# Antibody variants against a DUF3617 family protein

The target is a DUF3617 family protein from Chitiniphilus, possibly a single domain of it: MLRRLCLLALLPLAVHAADLPPLIPTLGKWEITTELSPEQRAAFKDMSPEVLARIKKNGANIDPKAGTLSASFCLNQATLNAWQEGQGLDKQAKCDAPRYSVSGNTLTTDIRCAEPEPSTVHSVINFNAARDAYTFENQITSASVKNAVRGKARRLGEC

The starting Fv, with heavy (H:) and light (L:) chains each numbered sequentially: VH: QVQLVQSGGEVKKPGASVKVSCKASGYNFEYYNISWVRQAPGQGLEWMGWIHPRFGFANYEQKFQGRVTMTTDTSTGTAYMELRSLTSDDTAVYYCARHLQFQLELGLIAFLGVWGQGTTVTVSS VL: DIQLTQSPDSLAVSLGERATINCKSSQSVLSTDYKKNALAWYQQKPGQPPKLLIYWASRRLSGVPDRFSGSGSGTDFTLTISSLQAEDVAVYYCQQSLLGRVTFGGGTKVDIK

Backbone model:
Amino acid sequence: MLRRLCLLALLPLAVHAADLPPLIPTLGKWEITTELSPEQRAAFKDMSPEVLARIKKNGANIDPKAGTLSASFCLNQATLNAWQEGQGLDKQAKCDAPRYSVSGNTLTTDIRCAEPEPSTVHSVINFNAARDAYTFENQITSASVKNAVRGKARRLGEC
Amino acid sequence: QVQLVQSGGEVKKPGASVKVSCKASGYNFEYYNISWVRQAPGQGLEWMGWIHPRFGFANYEQKFQGRVTMTTDTSTGTAYMELRSLTSDDTAVYYCARHLQFQLELGLIAFLGVWGQGTTVTVSS
Amino acid sequence: DIQLTQSPDSLAVSLGERATINCKSSQSVLSTDYKKNALAWYQQKPGQPPKLLIYWASRRLSGVPDRFSGSGSGTDFTLTISSLQAEDVAVYYCQQSLLGRVTFGGGTKVDIK
Repeated sequence: MLRRLCLLALLPLAVHAADLPPLIPTLGKWEITTELSPEQRAAFKDMSPEVLARIKKNGANIDPKAGTLSASFCLNQATLNAWQEGQGLDKQAKCDAPRYSVSGNTLTTDIRCAEPEPSTVHSVINFNAARDAYTFENQITSASVKNAVRGKARRLGEC
Repeated sequence: QVQLVQSGGEVKKPGASVKVSCKASGYNFEYYNISWVRQAPGQGLEWMGWIHPRFGFANYEQKFQGRVTMTTDTSTGTAYMELRSLTSDDTAVYYCARHLQFQLELGLIAFLGVWGQGTTVTVSS
Repeated sequence: DIQLTQSPDSLAVSLGERATINCKSSQSVLSTDYKKNALAWYQQKPGQPPKLLIYWASRRLSGVPDRFSGSGSGTDFTLTISSLQAEDVAVYYCQQSLLGRVTFGGGTKVDIK
């Protein structure tokens, strides 16, 4: 989920084979940090060090004081190939191919998905010039949900 | 077609443990949390907790803290619930249920859209 | 720790008549993130798992007949079956889902009078 969430934040994956977006991050090892909502912060407020350590073993880090969730992942050619082959996050959602637009260093993506109910994911991704850091906002909208997820990512080095 | 298929019924002695499996199919297992709910004979529904399939993060009801462990195997798309130190009060049908909403984040809302068929656990001396 | 109290415990309604089931929470179930009430209704027939009918207090799941409707806000919620059919004989449960915690009501058994 978190690796695919990072890809969704950056490059929402389609059910079909799809073109790569016009802007992609520099390949390498990345850290992504997502802001927790107020309700998520309240729910996770009193996590014990043992619970936090278990989550860390599974590839994520929750910082209740900062109100963040972070993880690392490797972005390499295999990741890009999987994207182009349609090995995306949510085939069961029956998503259309992403639509891209670019303005300067800002990538905007729009995905429409049919299941479990019609929804849209609107993503705005702001890259720095080297594309080794970015910020993002994903807006998920359906009849039952309107939510925004914000975060940032930075390249740590080679995989 | 989204489907949850649970392991078969079990008879246990007091003090033993039980581990119920829930095999998911027809959707991407990593994108939806799984809750476990039980129902004692003639009684209502009792939520036990949920688990995030990818990270193994579980949120247990306090009554079961220390006695329950929920796990997943993402390679097979299977969720597990283990309940230890059984007593006769644990005799129930145990259900797994998938949360309704696709989760782009750590979602907290647990509307239970798809249910397994149930696993009867009988604890008798 | 949010508790849900359903009333009545059981009711008998003539075919084609209205059935009304109440669910009262010990505190608000309003999600501030979603600005919606984190409340659902389930139907359970004998020997079957529960089925989700209504979520976000008033949203009908796809495939659920129009005769089922949910209403209410804050702490007081209602499931209405506008014209009871024979296949609606079941136990109905309300459920809250605020802050990642789940509570079910005690259930309401609906029978044909």

All structures and binding outcomes here are computed predictions, untested by experiment.

## Aromatic residues of the heavy chain

The first variant is H:F55L + L:L98N. In CDR-H2, H:Phe55 rests on the target's Ala60 and makes a backbone hydrogen bond to Asn58 (target residues carry no prefix). L:Leu98 only grazes Glu39. Swap these in and the binder is predicted to bind much like the incumbent, the best design so far, which stays. H:Leu55 keeps the backbone bond, which needs no particular side chain, but loses Ala60. L:Asn98 finds no lasting partner.

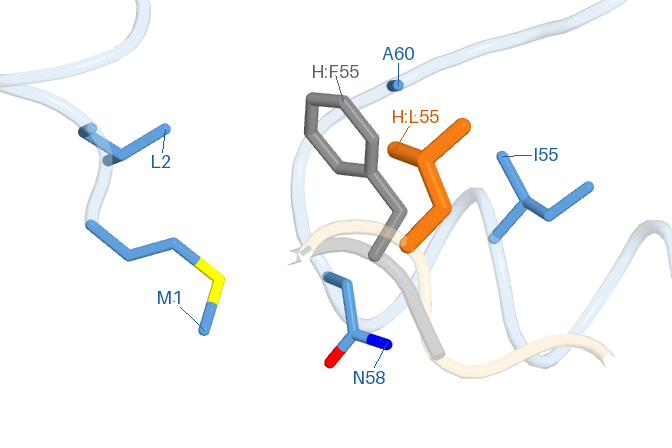
H:F55L near Ile55, Asn58 and Ala60, with the old side chain gray, the new one orange and target residues blue. These views use one predicted model apiece and draw its polar contacts as dashes; a bond that most other predictions lack is treated as absent in the text.

In H:F57R + H:L100N, the outgoing H:Phe57 lies against Phe44, Met47 and Ile55, while H:Leu100 brushes Pro116. Predicted affinity is severely compromised. The variant has no reliable pose, but placing a charge on that hydrophobic patch is a plausible cause.

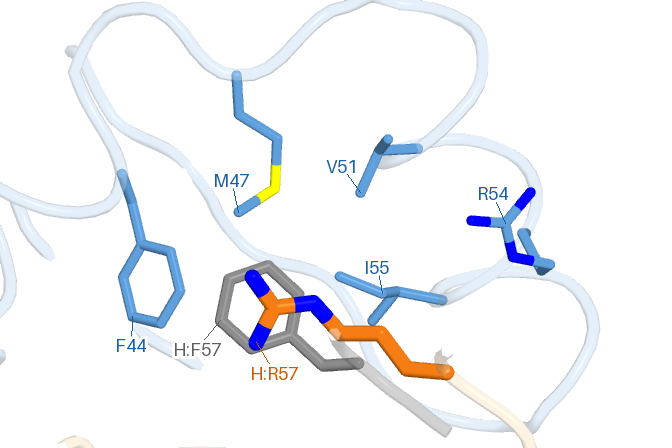
H:F57R beside Phe44, Met47 and Ile55.

H:Y31N + H:F102H + L:Y34D replaces rings on both chains. H:Tyr31 covers Leu89 and Asp90, H:Phe102 also meets Asp90, and L:Tyr34 lies on Val145 and Asn147. The variant behaves as a far weaker binder in the model, and its placement is uncertain. Smaller, more polar residues probably bury less surface, though no single substitution can be blamed.

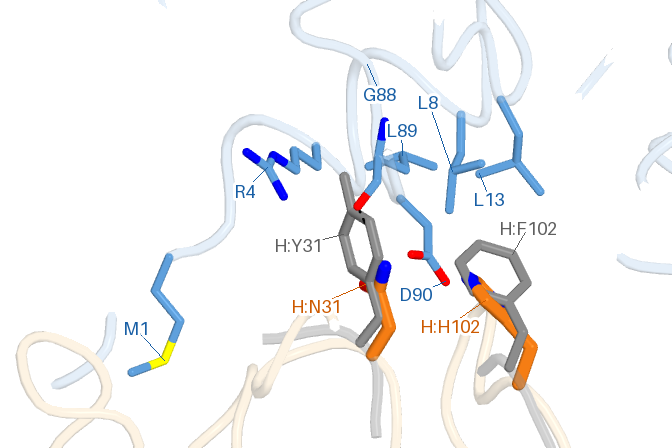
H:Y31N and H:F102H near Gly88, Leu89 and Asp90.

## The light-chain edge and the neighbouring heavy-chain loops

L:W56K changes a CDR-L2 tryptophan that leans on Ser144, in a target loop. With this substitution alone, the binder ends up much weaker by prediction. No dependable pose emerges. A flexible, charged lysine presumably cannot replace the broad, rigid face of the indole.

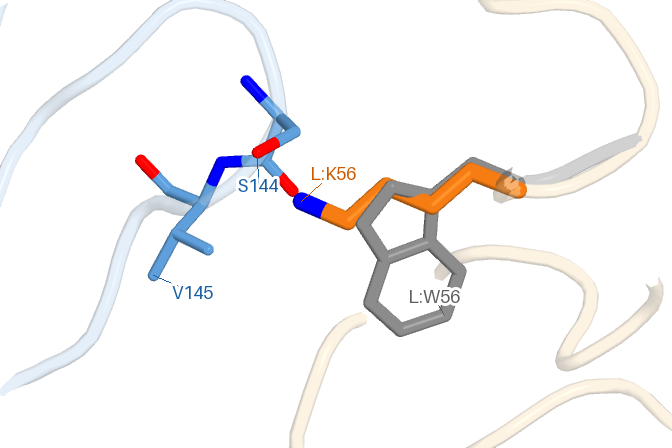
L:W56K beside Ser144 and Val145, with the variant laid onto the earlier design's pose.

Next door, L:Y55K replaces a framework tyrosine that hydrogen-bonds to Glu117. Predicted affinity falls, and the docking becomes uncertain. Lysine could in principle form a salt bridge with glutamate, so the result suggests that tyrosine's shape and reach matter more than a complementary charge.

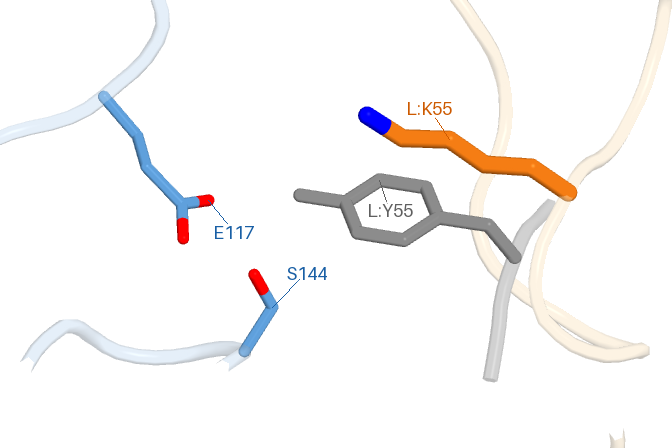
L:Y55K near Glu117 and Ser144.

H:Y27R + L:Y34F + L:W56Y alters the residues that touch Gln92, Val145 with Asn147, and Ser144, respectively. This variant is modelled as a compromised binder, without a trustworthy pose. Both light-chain positions remain aromatic, so the lost hydroxyl or smaller ring may matter, but so may the arginine.

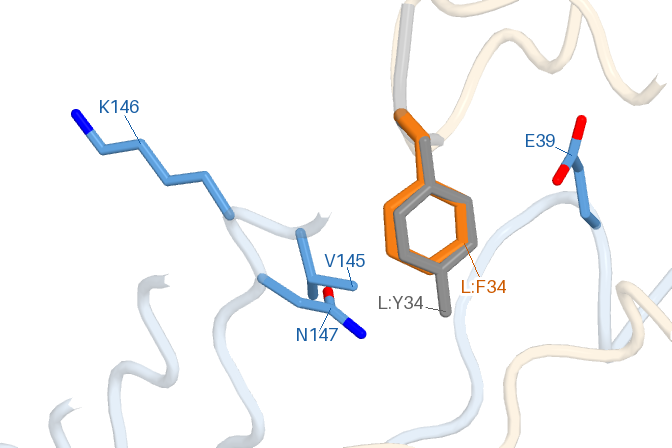
L:Y34F near Val145 and Asn147, with the variant laid onto the earlier design's pose.

In H:Y27R + H:Y32F + H:F57P, the original residues lie on Gln92, skim Asp90 and cover the Phe44 patch, respectively. The binder is expected to bind about as well as the incumbent, which is kept. The pose shifts: H:Arg27 bonds to the Gly86 backbone, H:Phe32 grazes Gln92, and H:Pro57 meets Val51 and Arg54. CDR-H3 gains contacts while others fade, so gains may offset losses. Arginine at H:27 can evidently be tolerated, which casts suspicion on the previous variant's light-chain changes.

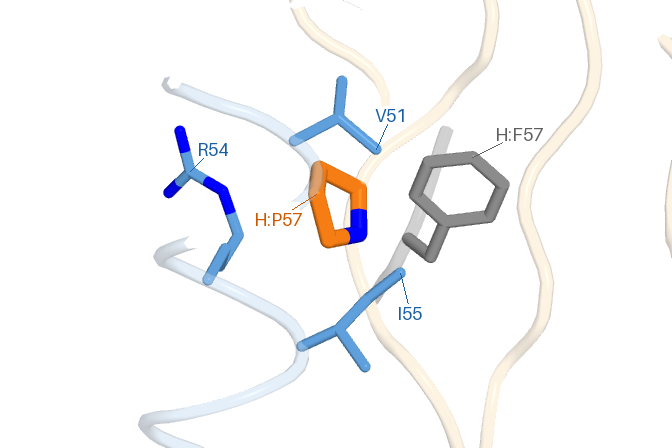
H:F57P near Val51, Arg54 and Ile55, with the old binder laid onto the new pose.

H:F55L + L:S31A + L:Y55N removes the ring over Ala60 and the hydroxyl groups that bond to Glu39 and Glu117. Computed affinity is reduced, and no pose is well supported. Because H:F55L was tolerated earlier, losing one or both light-chain hydrogen bonds is the likelier explanation.

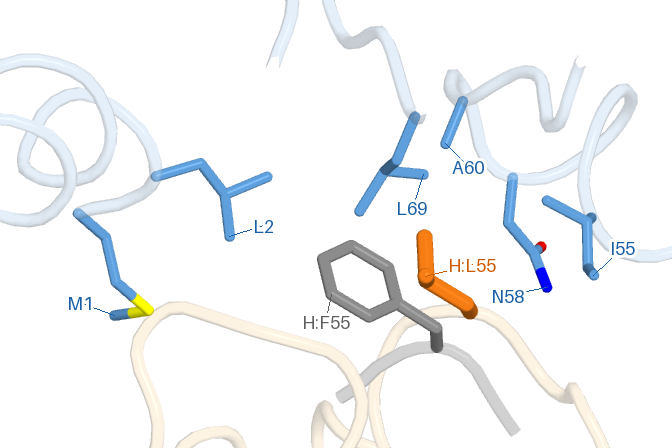
H:F55L near Ile55, Asn58, Ala60 and Leu69.

## CDR-H3 and the target's strands

H:E105Y replaces a glutamate that hydrogen-bonds to Asn147 and touches Val149, both on a strand. The variant behaves as an improved binder in the prediction and becomes the incumbent. H:Tyr105 keeps Val149, reaches Thr34, and hydrogen-bonds to Asn138 and, through its backbone, to Gln40. A large, neutral ring with a polar tip probably suits this partly hydrophobic surface better than a carboxylate.

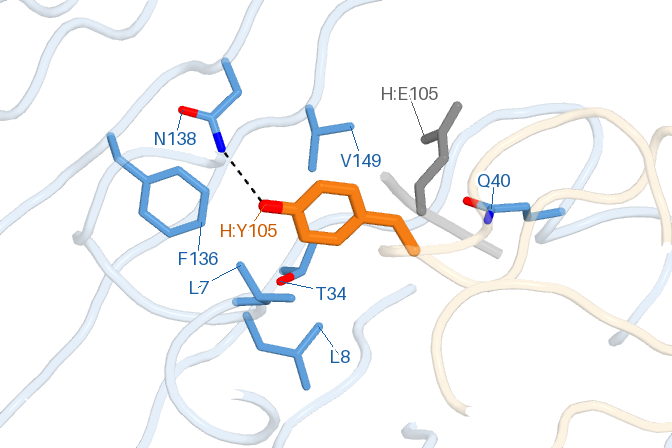
H:E105Y among Thr34, Gln40, Asn138 and Val149.

H:Q103L changes a glutamine with no persistent target partner. Swap it in and predicted binding matches the incumbent's, so it is not adopted. The leucine makes no stable contact either, which probably explains the tie. Nearby, H:Leu104 gains Ile140 while H:Tyr105 loses Thr34.

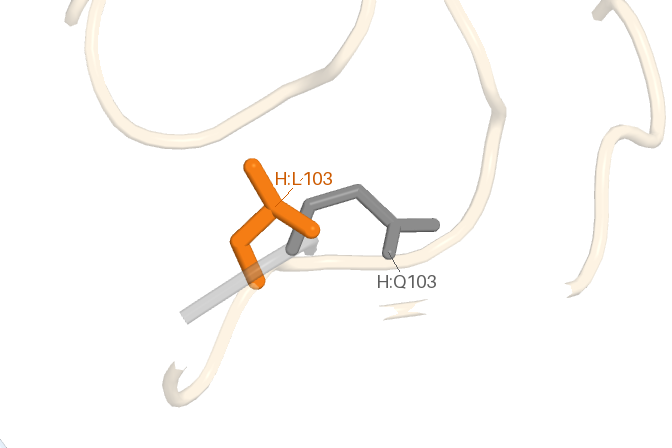
H:Q103L, with no target residue close enough to be drawn.

## Around CDR-H1 and CDR-H2

In H:N28D + H:R54K + L:R59T, H:Asn28 starts out bonded to the Leu89 backbone, and H:Arg54 lies along Arg4 and Leu5. L:Arg59 forms a salt bridge with Glu117 and touches Ser144. Predicted affinity is essentially unaltered, and the incumbent stays. H:Asp28 sits near the like-charged Asp90, H:Lys54 bonds to the Met1 backbone, and L:Thr59 keeps only Ser144. H:Tyr27 picks up Gln92. The lost salt bridge seems dispensable, or else is compensated.

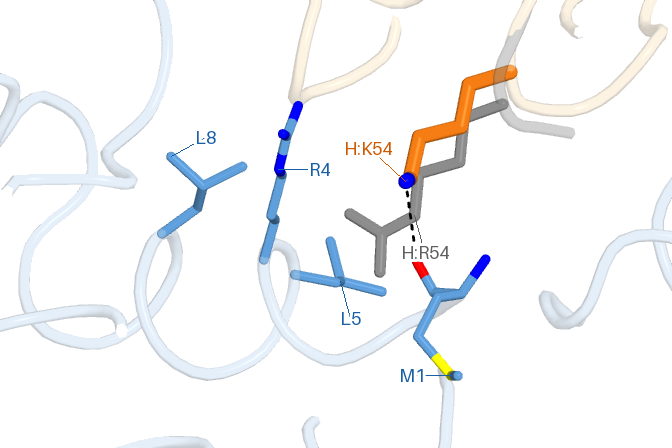
H:R54K near Met1, Arg4 and Leu5.

H:N28D + H:F55W + H:Q103L changes the asparagine bonded to Leu89, the phenylalanine over Ala60 and the unengaged glutamine. The variant is modelled as a stronger binder, and all three substitutions carry forward. H:Asp28 now forms a salt bridge with Arg4, and H:Leu103 reaches Cys113. H:Trp55 retains the backbone bond and spreads over Leu5, Asn58 and Ala60. Its larger surface is an attractive explanation, since the other substitutions appeared in ties, but it is never tested alone.

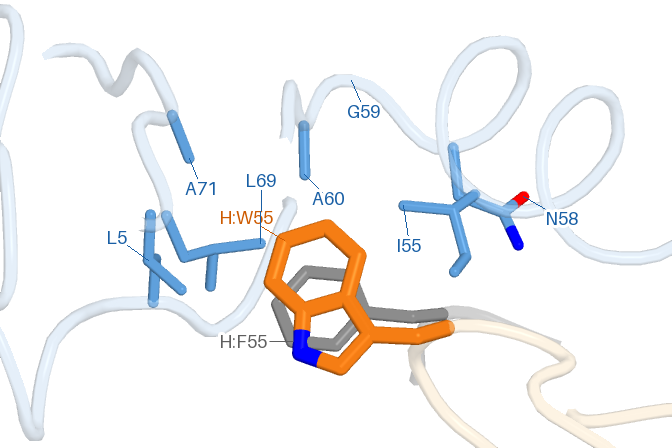
H:F55W among Leu5, Asn58, Gly59 and Ala60.

H:F57V + H:L108E + L:L30K comes next. H:Phe57 currently touches Met47 and Ile55, and L:Leu30 brushes Glu39. In CDR-H3, H:Leu108 nestles against Glu39, Gln40, Ala43 and Phe44 on a helix. The binder ends up far weaker in the prediction. The pose moves, H:Val57 meets Val51 and Ile55, and H:Trp55 loses its bond to Asn58. Neither new charge holds a contact. H:Glu108 is the main suspect, since it trades hydrophobic packing for a negative charge near Glu39.

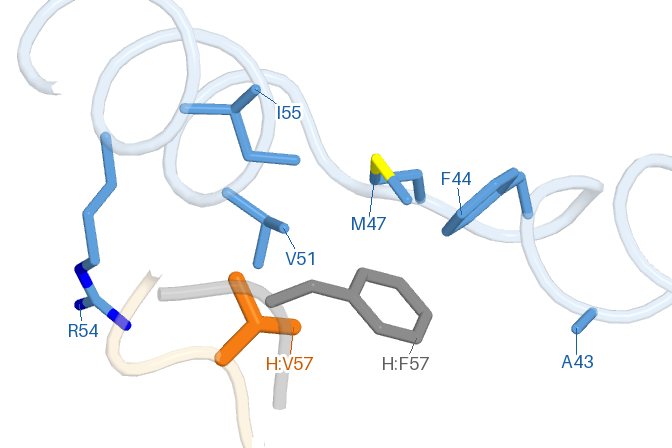
H:F57V near Met47, Val51 and Ile55.

H:F57I + H:A58V changes the same phenylalanine and its neighbour, an alanine that just reaches Val51 and Arg54. Predicted affinity improves, and this pair joins the incumbent. H:Ile57 fits against Phe44 and Ile55, H:Val58 settles onto Val51, and H:Asp28 gains a bond to the Asp90 backbone. The branched side chains together seem to match these helical surfaces better, though their contributions cannot be separated.

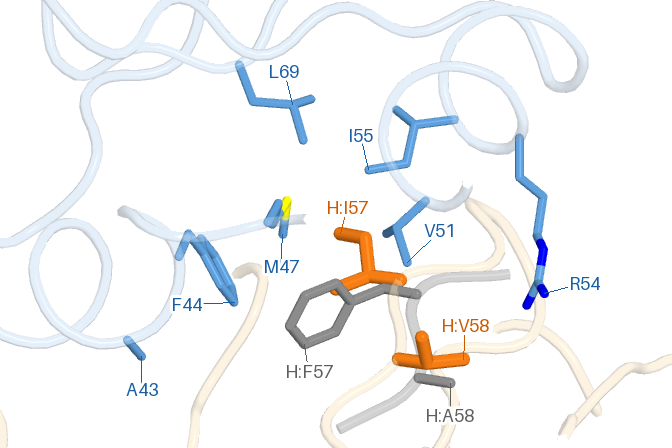
H:F57I and H:A58V against Phe44, Val51 and Ile55.

## The middle of CDR-H3

In H:L103N + H:L104V + H:Y105E, the outgoing H:Leu103 contacts Leu13 and Ile140, H:Leu104 rests on Asn147, and H:Tyr105 makes its backbone bond to Gln40. The variant behaves as a poorer binder in the model. H:Asn103 and H:Val104 disengage, and H:Glu105 only skims Gln40 and Val149. Shorter or more polar side chains probably fill this region badly, consistent with the earlier gain from tyrosine at H:105.

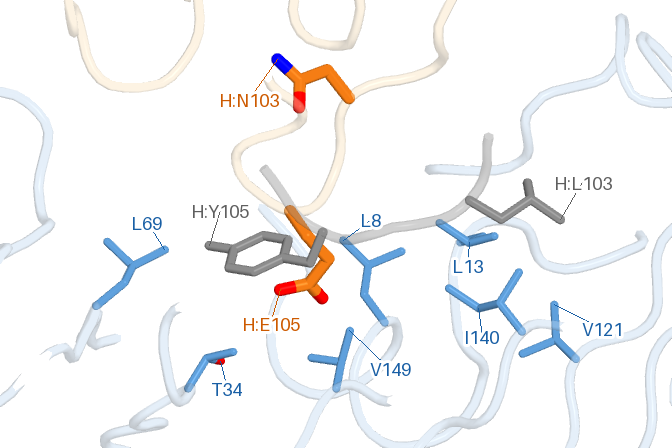
H:Y105E and H:L103N near Leu13, Ile140 and Val149.

H:L104F + H:Y105H again changes the residues that meet Asn147 and Gln40. Swap these in and the binder is predicted to weaken. H:Phe104 finds Val121 and Ile140, but H:His105 only grazes Gln40 and Asn147, and H:Leu106 loses its own backbone bond to Gln40. The new packing apparently fails to make up for a loosened loop.

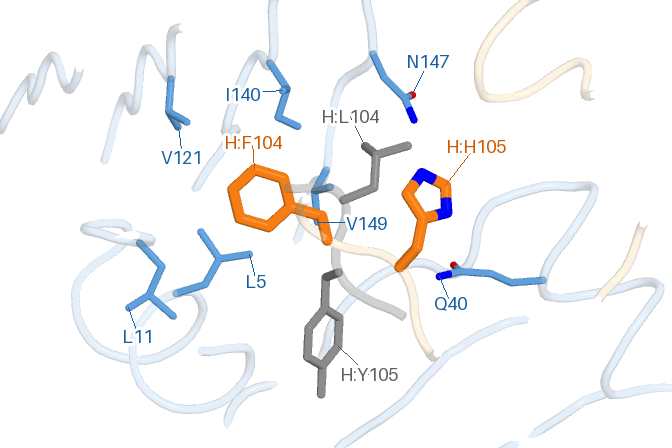
H:L104F and H:Y105H near Gln40, Val121, Ile140 and Asn147.

## The whole interface

The best design carries H:N28D + H:F55W + H:F57I + H:A58V + H:Q103L + H:E105Y. It is predicted to bind far better than the start, with a confidently modelled interface.

Its sequence is: VH: QVQLVQSGGEVKKPGASVKVSCKASGYDFEYYNISWVRQAPGQGLEWMGWIHPRWGIVNYEQKFQGRVTMTTDTSTGTAYMELRSLTSDDTAVYYCARHLQFLLYLGLIAFLGVWGQGTTVTVSS VL: DIQLTQSPDSLAVSLGERATINCKSSQSVLSTDYKKNALAWYQQKPGQPPKLLIYWASRRLSGVPDRFSGSGSGTDFTLTISSLQAEDVAVYYCQQSLLGRVTFGGGTKVDIK

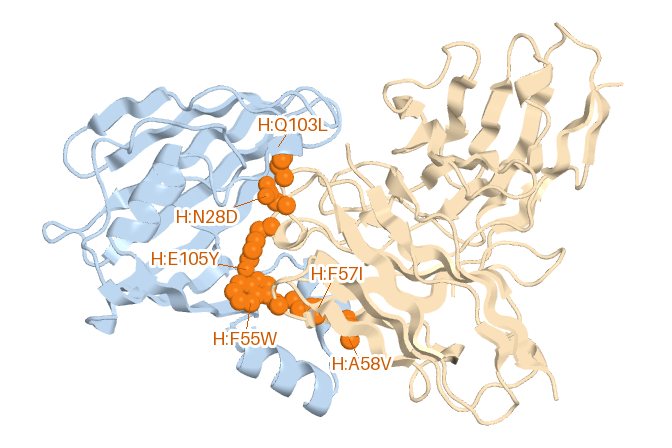
The final complex, with the target pale blue, the binder pale orange and the side chains that differ from the start as orange spheres.

The predictions favor hydrophobic side chains in CDR-H2: tryptophan at H:55 over Leu5 and Ala60, and branched residues at H:57 and H:58 against Phe44, Ile55 and Val51. In CDR-H3 they favor tyrosine at H:105, the clearest isolated gain, with leucines at H:103, H:104 and H:108 and backbone bonds to Gln40. CDR-H1 fares well with aspartate at H:28 near Arg4 and tyrosine at H:31 over Leu89 and Asp90.

On the unchanged light chain, they favor keeping L:Trp56 against Ser144 and L:Tyr55 bonded to Glu117, and probably L:Tyr34 on Val145 and L:Ser31 bonded to Glu39. They argue against lysine at L:55 or L:56. With less certainty, because the substitutions came in groups, they also argue against charges at H:57 or H:108 and against smaller or more polar residues in the middle of CDR-H3.